# Mutating a minibinder against cytochrome c oxidase assembly factor 6

The target is cytochrome c oxidase assembly factor 6 from Lipomyces.

Target sequence: MAKLHSSEREDTQVVTRSEREKCWIARDKYFACLDKNRIMSVANQDSSMCANERSDVDSLCRQSWVDYFIQRRERNLQIDAMKRFRTQQAYDELEARESASREELRNKFVKR

Starting binder sequence: NFKEIMLSILESNDPDEAMDIMVEVFLEYLKSASPKDREEMWKIMDKFHDKFEKADKEEAEEEEKKKKKKKQ

Structure prediction before any mutation:
Amino acid sequence: MAKLHSSEREDTQVVTRSEREKCWIARDKYFACLDKNRIMSVANQDSSMCANERSDVDSLCRQSWVDYFIQRRERNLQIDAMKRFRTQQAYDELEARESASREELRNKFVKR
Amino acid sequence: NFKEIMLSILESNDPDEAMDIMVEVFLEYLKSASPKDREEMWKIMDKFHDKFEKADKEEAEEEEKKKKKKKQ
Repeated sequence: MAKLHSSEREDTQVVTRSEREKCWIARDKYFACLDKNRIMSVANQDSSMCANERSDVDSLCRQSWVDYFIQRRERNLQIDAMKRFRTQQAYDELEARESASREELRNKFVKR
Repeated sequence: NFKEIMLSILESNDPDEAMDIMVEVFLEYLKSASPKDREEMWKIMDKFHDKFEKADKEEAEEEEKKKKKKKQ
């Protein structure tokens, strides 16, 4: 179980809102660069891709937050891809059922 | 369960410190979570993070308005 922290810890630096804002901005720039280059998985990409943006993130954000943001982005992209796949699958399935029903009705009218 | 742990951290800590702790605890619990538990944990964590980031941006905007007001 994680230890709960007191409000005044000597060696713990509380990140100010200004510092956090710089982190958020650096994160957004890095992710925009990844999006432009269509990078889904950070672990599988060339480390030189978006290196300047990544360096800013690493210097402005705590590492645990960097790990969290990257995992969250990857998960969200996977979810979005699955939603698009399932939506297309549902449309294909409905179209197939409608085509089968139309063919069944046509056969009844043609047969005597 | 995970949601109660997150709420306990929020109740026991300053909001800024709480989010750092919550992120660290989340990442640790995620390592051993089942696929079903991982999805639930992400949904819970996304809600806390979205609320925190939204509140943080609103506070930053208020600070900027105060600075402009002082620069008459």

Every structure and effect described here comes from computer prediction, with nothing measured in a laboratory.

## H49R

Problem: Binder His49, in helix 3, packs against the target's Trp24, Tyr68, Phe69 and Arg72, and hydrogen-bonds to Arg72. What does H49R do?

Solution: Predicted affinity decreases, so the starting design remains the current lead. Arg49 touches Trp24 and Trp65 but gives up Tyr68 and Phe69. Its positive charge, close to Arg27 and Arg72, probably adds repulsion.

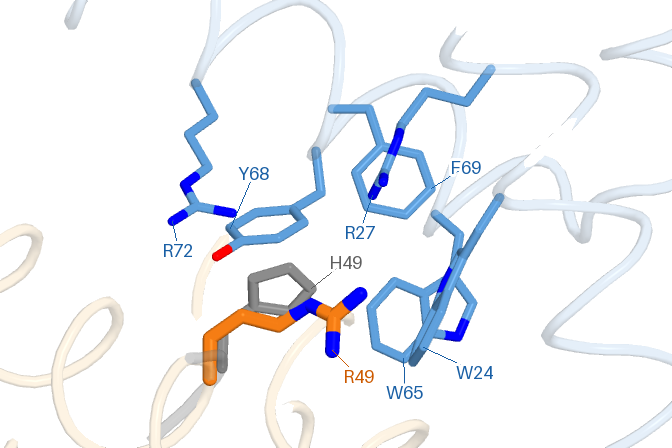
H49R beside Trp24, Tyr68 and Arg72, with the old side chain gray, the new one orange and target residues blue. The close-ups each come from a single predicted structure, whose polar contacts are dashed; the text counts only contacts that most of the models share.

## H49Y

Problem: Can H49Y improve on histidine among the same target rings?

Solution: The calculation favors it, and this candidate becomes the current lead. Tyr49 packs against Trp24, Trp65, Tyr68 and Phe69, and hydrogen-bonds to Trp24. A larger, neutral ring with a polar tip likely fits this aromatic pocket better.

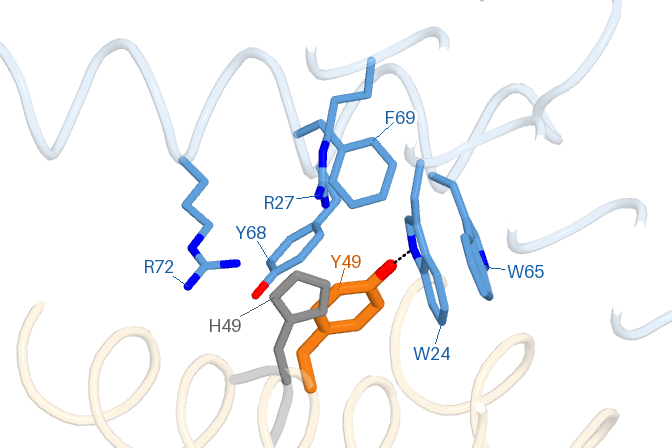
H49Y among target Trp24, Trp65, Tyr68 and Phe69.

## V23I

Problem: In helix 2, binder Val23 rests on target Ser64, Trp65 and Tyr68. How does V23I fare?

Solution: Predicted affinity increases, and the mutation is carried forward. Ile23 has the same partners, so its extra carbon may simply fill the space more snugly.

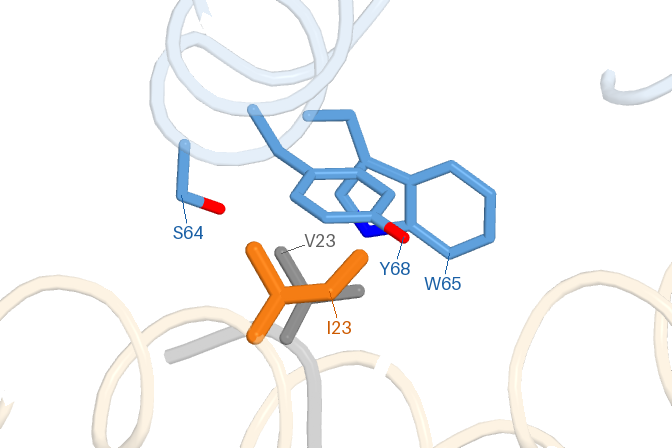
V23I with target Ser64, Trp65 and Tyr68.

## Y49L

Problem: Binder Tyr49 hydrogen-bonds to target Trp24 and lies against Trp65, Tyr68 and Phe69. What follows from Y49L?

Solution: The candidate is disfavored by the calculation, and Tyr49 stays. Leu49 reaches only Tyr68, and binder Asp46 loses its salt bridge to target Arg75. Hydrophobicity alone seems insufficient in this pocket.

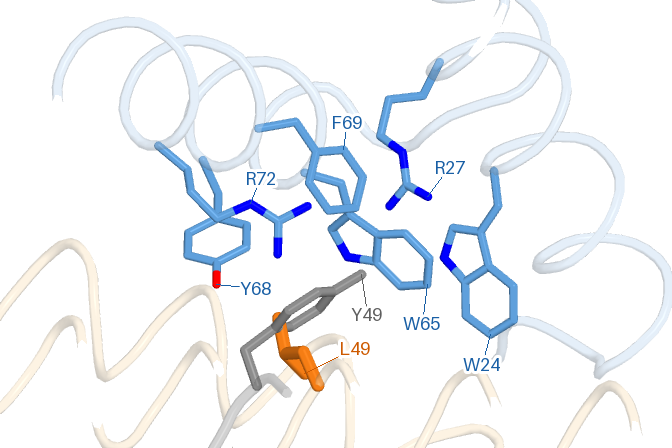
Y49L near target Trp24, Trp65, Tyr68 and Phe69.

## D20Y

Problem: Binder Asp20, in helix 2, packs against target Arg62 and Trp65, forming a salt bridge with the first and a hydrogen bond with the second. What about D20Y?

Solution: Predicted affinity decreases sharply, and the mutation is dropped. The model cannot place this binder reliably, so its contacts are unknown. Losing the charge and adding bulk could both contribute.

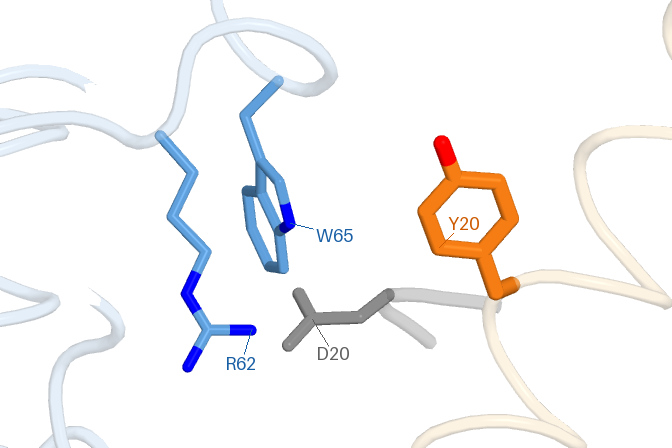
D20Y overlaid on the earlier pose, with target Arg62 and Trp65.

## E62A

Problem: Binder Glu62, in helix 3, has no consistent contact with the target. Does E62A matter?

Solution: Predicted affinity is essentially unchanged, and the current lead stands. Ala62 also lacks a lasting partner, which probably explains the indifference.

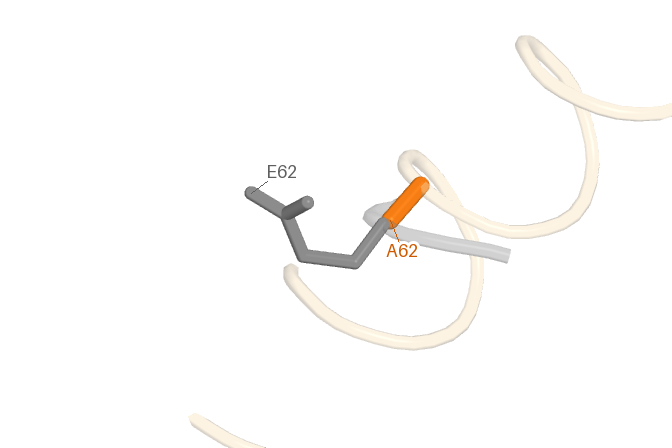
E62A, with no target residue near enough to draw.

## W42H

Problem: Binder Trp42 spreads from helix 3 across target Tyr68, Gln71, Arg72 and Arg75. What happens with W42H?

Solution: The calculation has no clear preference, so Trp42 is retained. His42 touches only Arg75. The contacts do not explain why so much packing can go at so little cost.

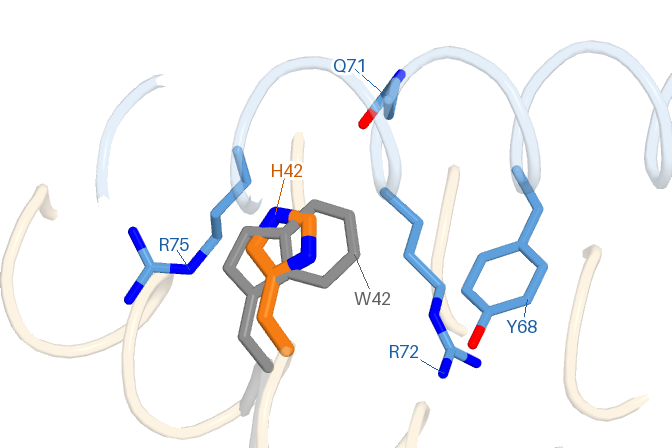
W42H with target Tyr68, Gln71, Arg72 and Arg75.

## E39Q

Problem: Binder Glu39, in helix 3, forms a salt bridge with target Arg75. What is the effect of E39Q?

Solution: Predicted affinity holds steady, and the mutation is not adopted. Gln39 hydrogen-bonds to Arg75, suggesting that a neutral polar partner is enough.

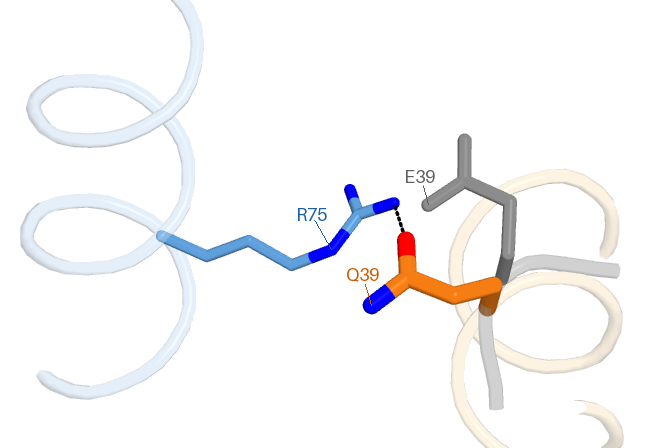
E39Q beside target Arg75.

## E59D

Problem: Further along helix 3, binder Glu59 pairs with the charge of target Arg17. How does the shorter acid of E59D compare?

Solution: The two are about level in the calculation, and Glu59 stays. Asp59 keeps the salt bridge, perhaps because the flexible arginine accommodates either length.

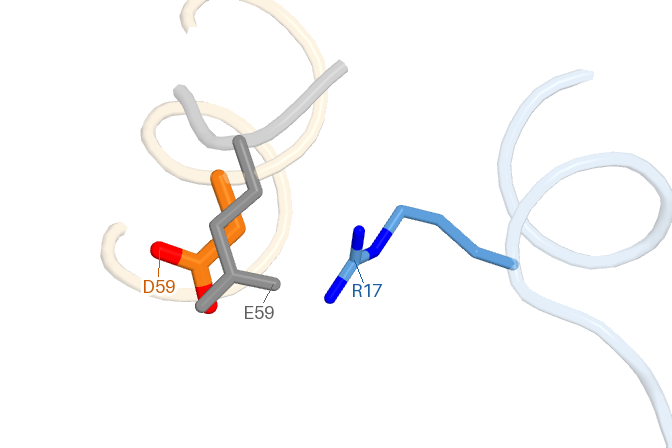
E59D and target Arg17, with the old binder overlaid on the new pose.

## Y49W

Problem: Y49W puts a larger ring system where binder Tyr49 meets target Trp65, Tyr68 and Phe69 and hydrogen-bonds to Trp24. What results?

Solution: The calculation strongly disfavors it, leaving the current lead in place. Trp49 packs against all these rings but lacks the hydrogen bond. Elsewhere, binder Met19 loses Trp65, Leu27 loses Ser64, and Asp56 trades its Arg17 salt bridge for other contacts. The extra bulk may push the interface out of alignment.

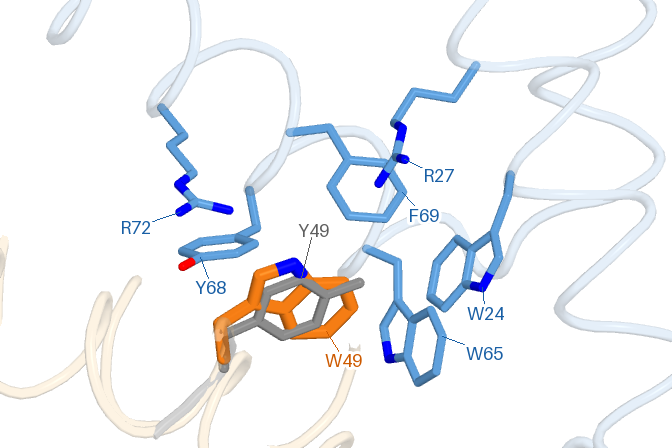
Y49W among target Trp24, Trp65, Tyr68 and Phe69.

## D46V

Problem: Binder Asp46, in helix 3, hydrogen-bonds to target Tyr68, packs against Arg72, and forms salt bridges with Arg72 and Arg75. What does D46V do?

Solution: Predicted affinity increases, making this candidate the current lead. Val46 keeps only the packing against Arg72, so the contacts alone do not account for the gain. Possibly the partly buried charge costs more in lost hydration than it repays, while binder Asp50 and Glu39 still pair with those arginines.

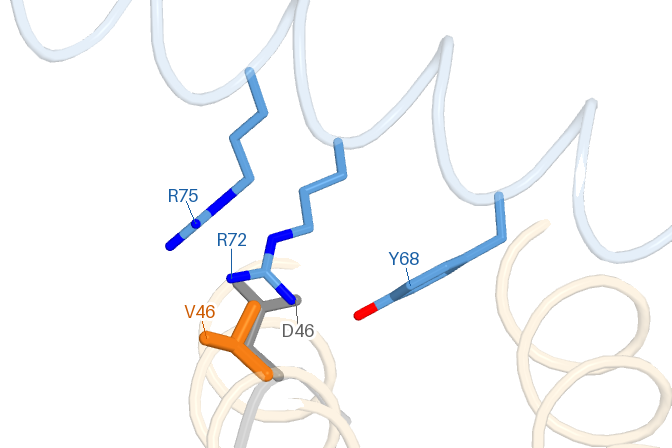
D46V with target Tyr68, Arg72 and Arg75.

## E53R

Problem: Binder Glu53, in helix 3, lies against target Trp24 and forms a salt bridge with Arg27. What comes of reversing its charge with E53R?

Solution: There is a large decrease in predicted affinity, and Glu53 is kept. No trustworthy binding arrangement emerges. Repulsion from Arg27 is a plausible cause.

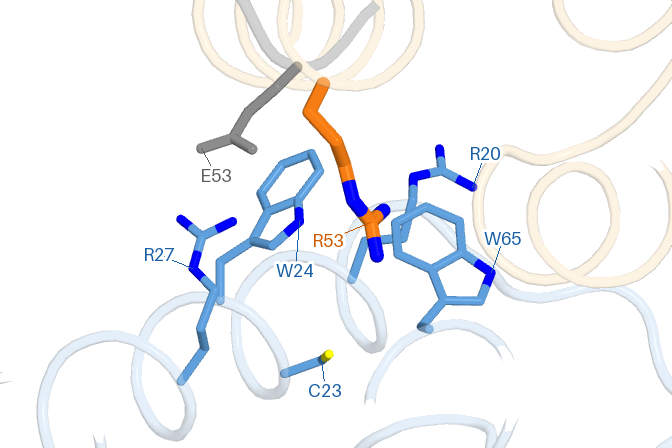
E53R overlaid on the earlier pose, near target Arg20, Trp24 and Arg27.

## E24Q

Problem: Binder Glu24, in helix 2, only grazes target Arg62 and Ser64. Does E24Q make a difference?

Solution: The calculation shows little change, so the current lead remains. Gln24 just brushes Ser64, and the position seems too peripheral for its charge to matter.

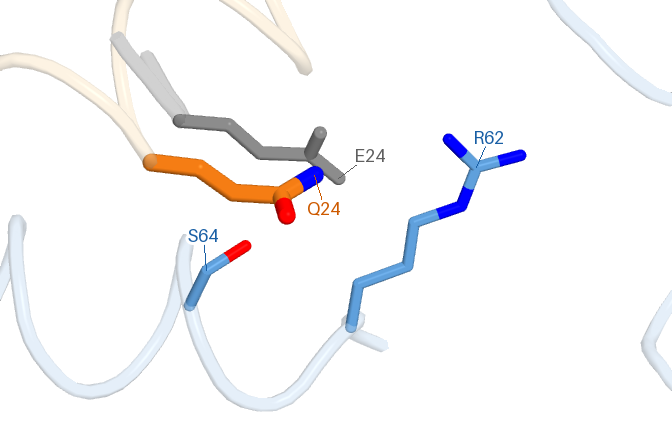
E24Q near target Arg62 and Ser64.

## I23L

Problem: Binder Ile23 sits on target Ser64, Trp65 and Tyr68. How does the isomer introduced by I23L perform?

Solution: Predicted affinity is similar, and Ile23 stays. Leu23 loses Ser64 but keeps both rings. Given the earlier gain over valine, size seems to count more than branching.

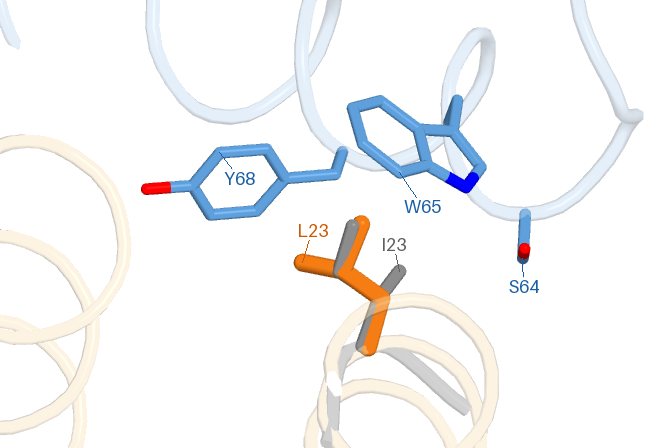
I23L with target Ser64, Trp65 and Tyr68.

## Y49L alongside Val46

Problem: With Val46 in the binder, Tyr49 still hydrogen-bonds to target Trp24 and packs against Trp65, Tyr68 and Phe69. How does Y49L fare in this setting?

Solution: Again the calculation disfavors it, and tyrosine is retained. Leu49 contacts only Tyr68. The repeat suggests that the cost arises in the pocket itself, rather than from the Asp46 salt bridge lost earlier.

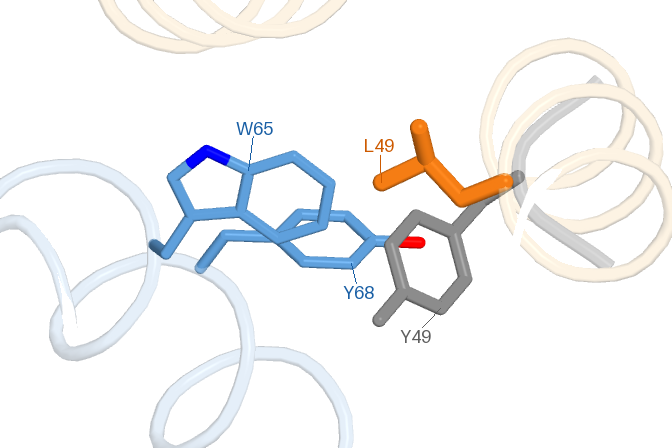
Y49L with target Trp65 and Tyr68, the old binder overlaid on the new pose.

## D56S

Problem: Binder Asp56, in helix 3, packs against target Arg17 and Trp24 and forms salt bridges with Arg17 and Arg20. What does D56S change?

Solution: Predicted affinity hardly moves, and the mutation is left out. Ser56 hydrogen-bonds to Arg20 and still touches Trp24, while binder Glu24 gains a salt bridge to target Arg62. These may offset the losses.

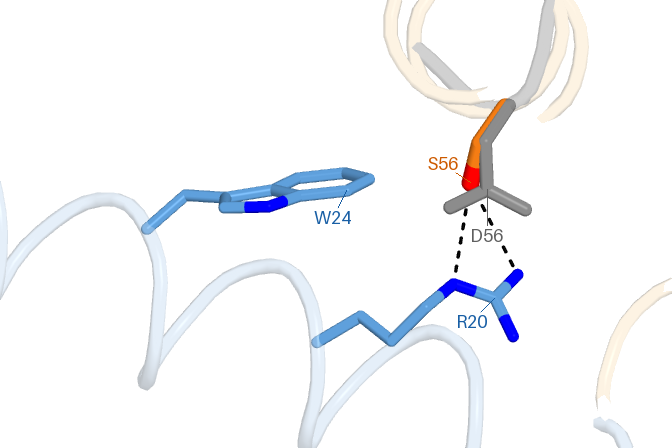
D56S with target Arg20 and Trp24, the old binder overlaid on the new pose.

## H49Y, V23I and D46V together

The best design carries these three mutations. The calculation favors it strongly over the start and models its interface confidently.

Final binder sequence: NFKEIMLSILESNDPDEAMDIMIEVFLEYLKSASPKDREEMWKIMVKFYDKFEKADKEEAEEEEKKKKKKKQ

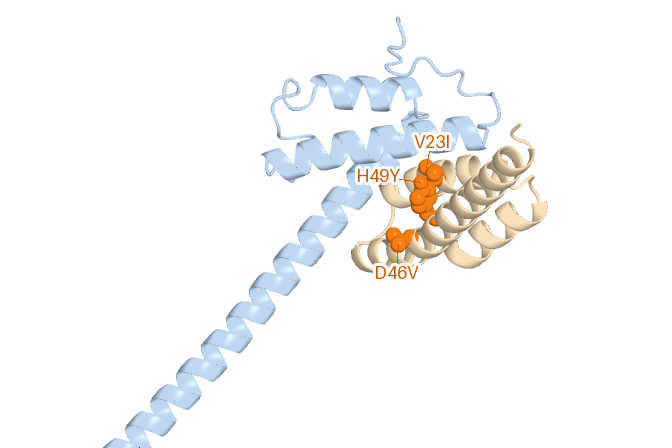
The final complex, with the target pale blue, the binder pale orange and the mutated side chains as orange spheres.

## What this target wants

The target presents an aromatic patch of Trp24, Trp65, Tyr68 and Phe69, bordered by arginines. Against this patch, the predictions favor tyrosine at binder position 49 and isoleucine or leucine at 23. Binder Met19, Phe26, Leu27, Met45 and Phe52 also pack there, though their contributions are untested.

Around the patch, the predictions favor keeping binder Asp20 opposite target Arg62 and Trp65, and Glu53 opposite Arg27. Yet not every arginine needs another acid: valine is preferred to aspartate at binder position 46, and neutral polar residues are tolerated at 39 and 56. Positions 24, 42, 59 and 62 also accept the substitutions tried.

The changes to avoid, according to the predictions, are positive charge at binder positions 49 or 53, a bulky neutral ring at 20, and either leucine or tryptophan in place of Tyr49.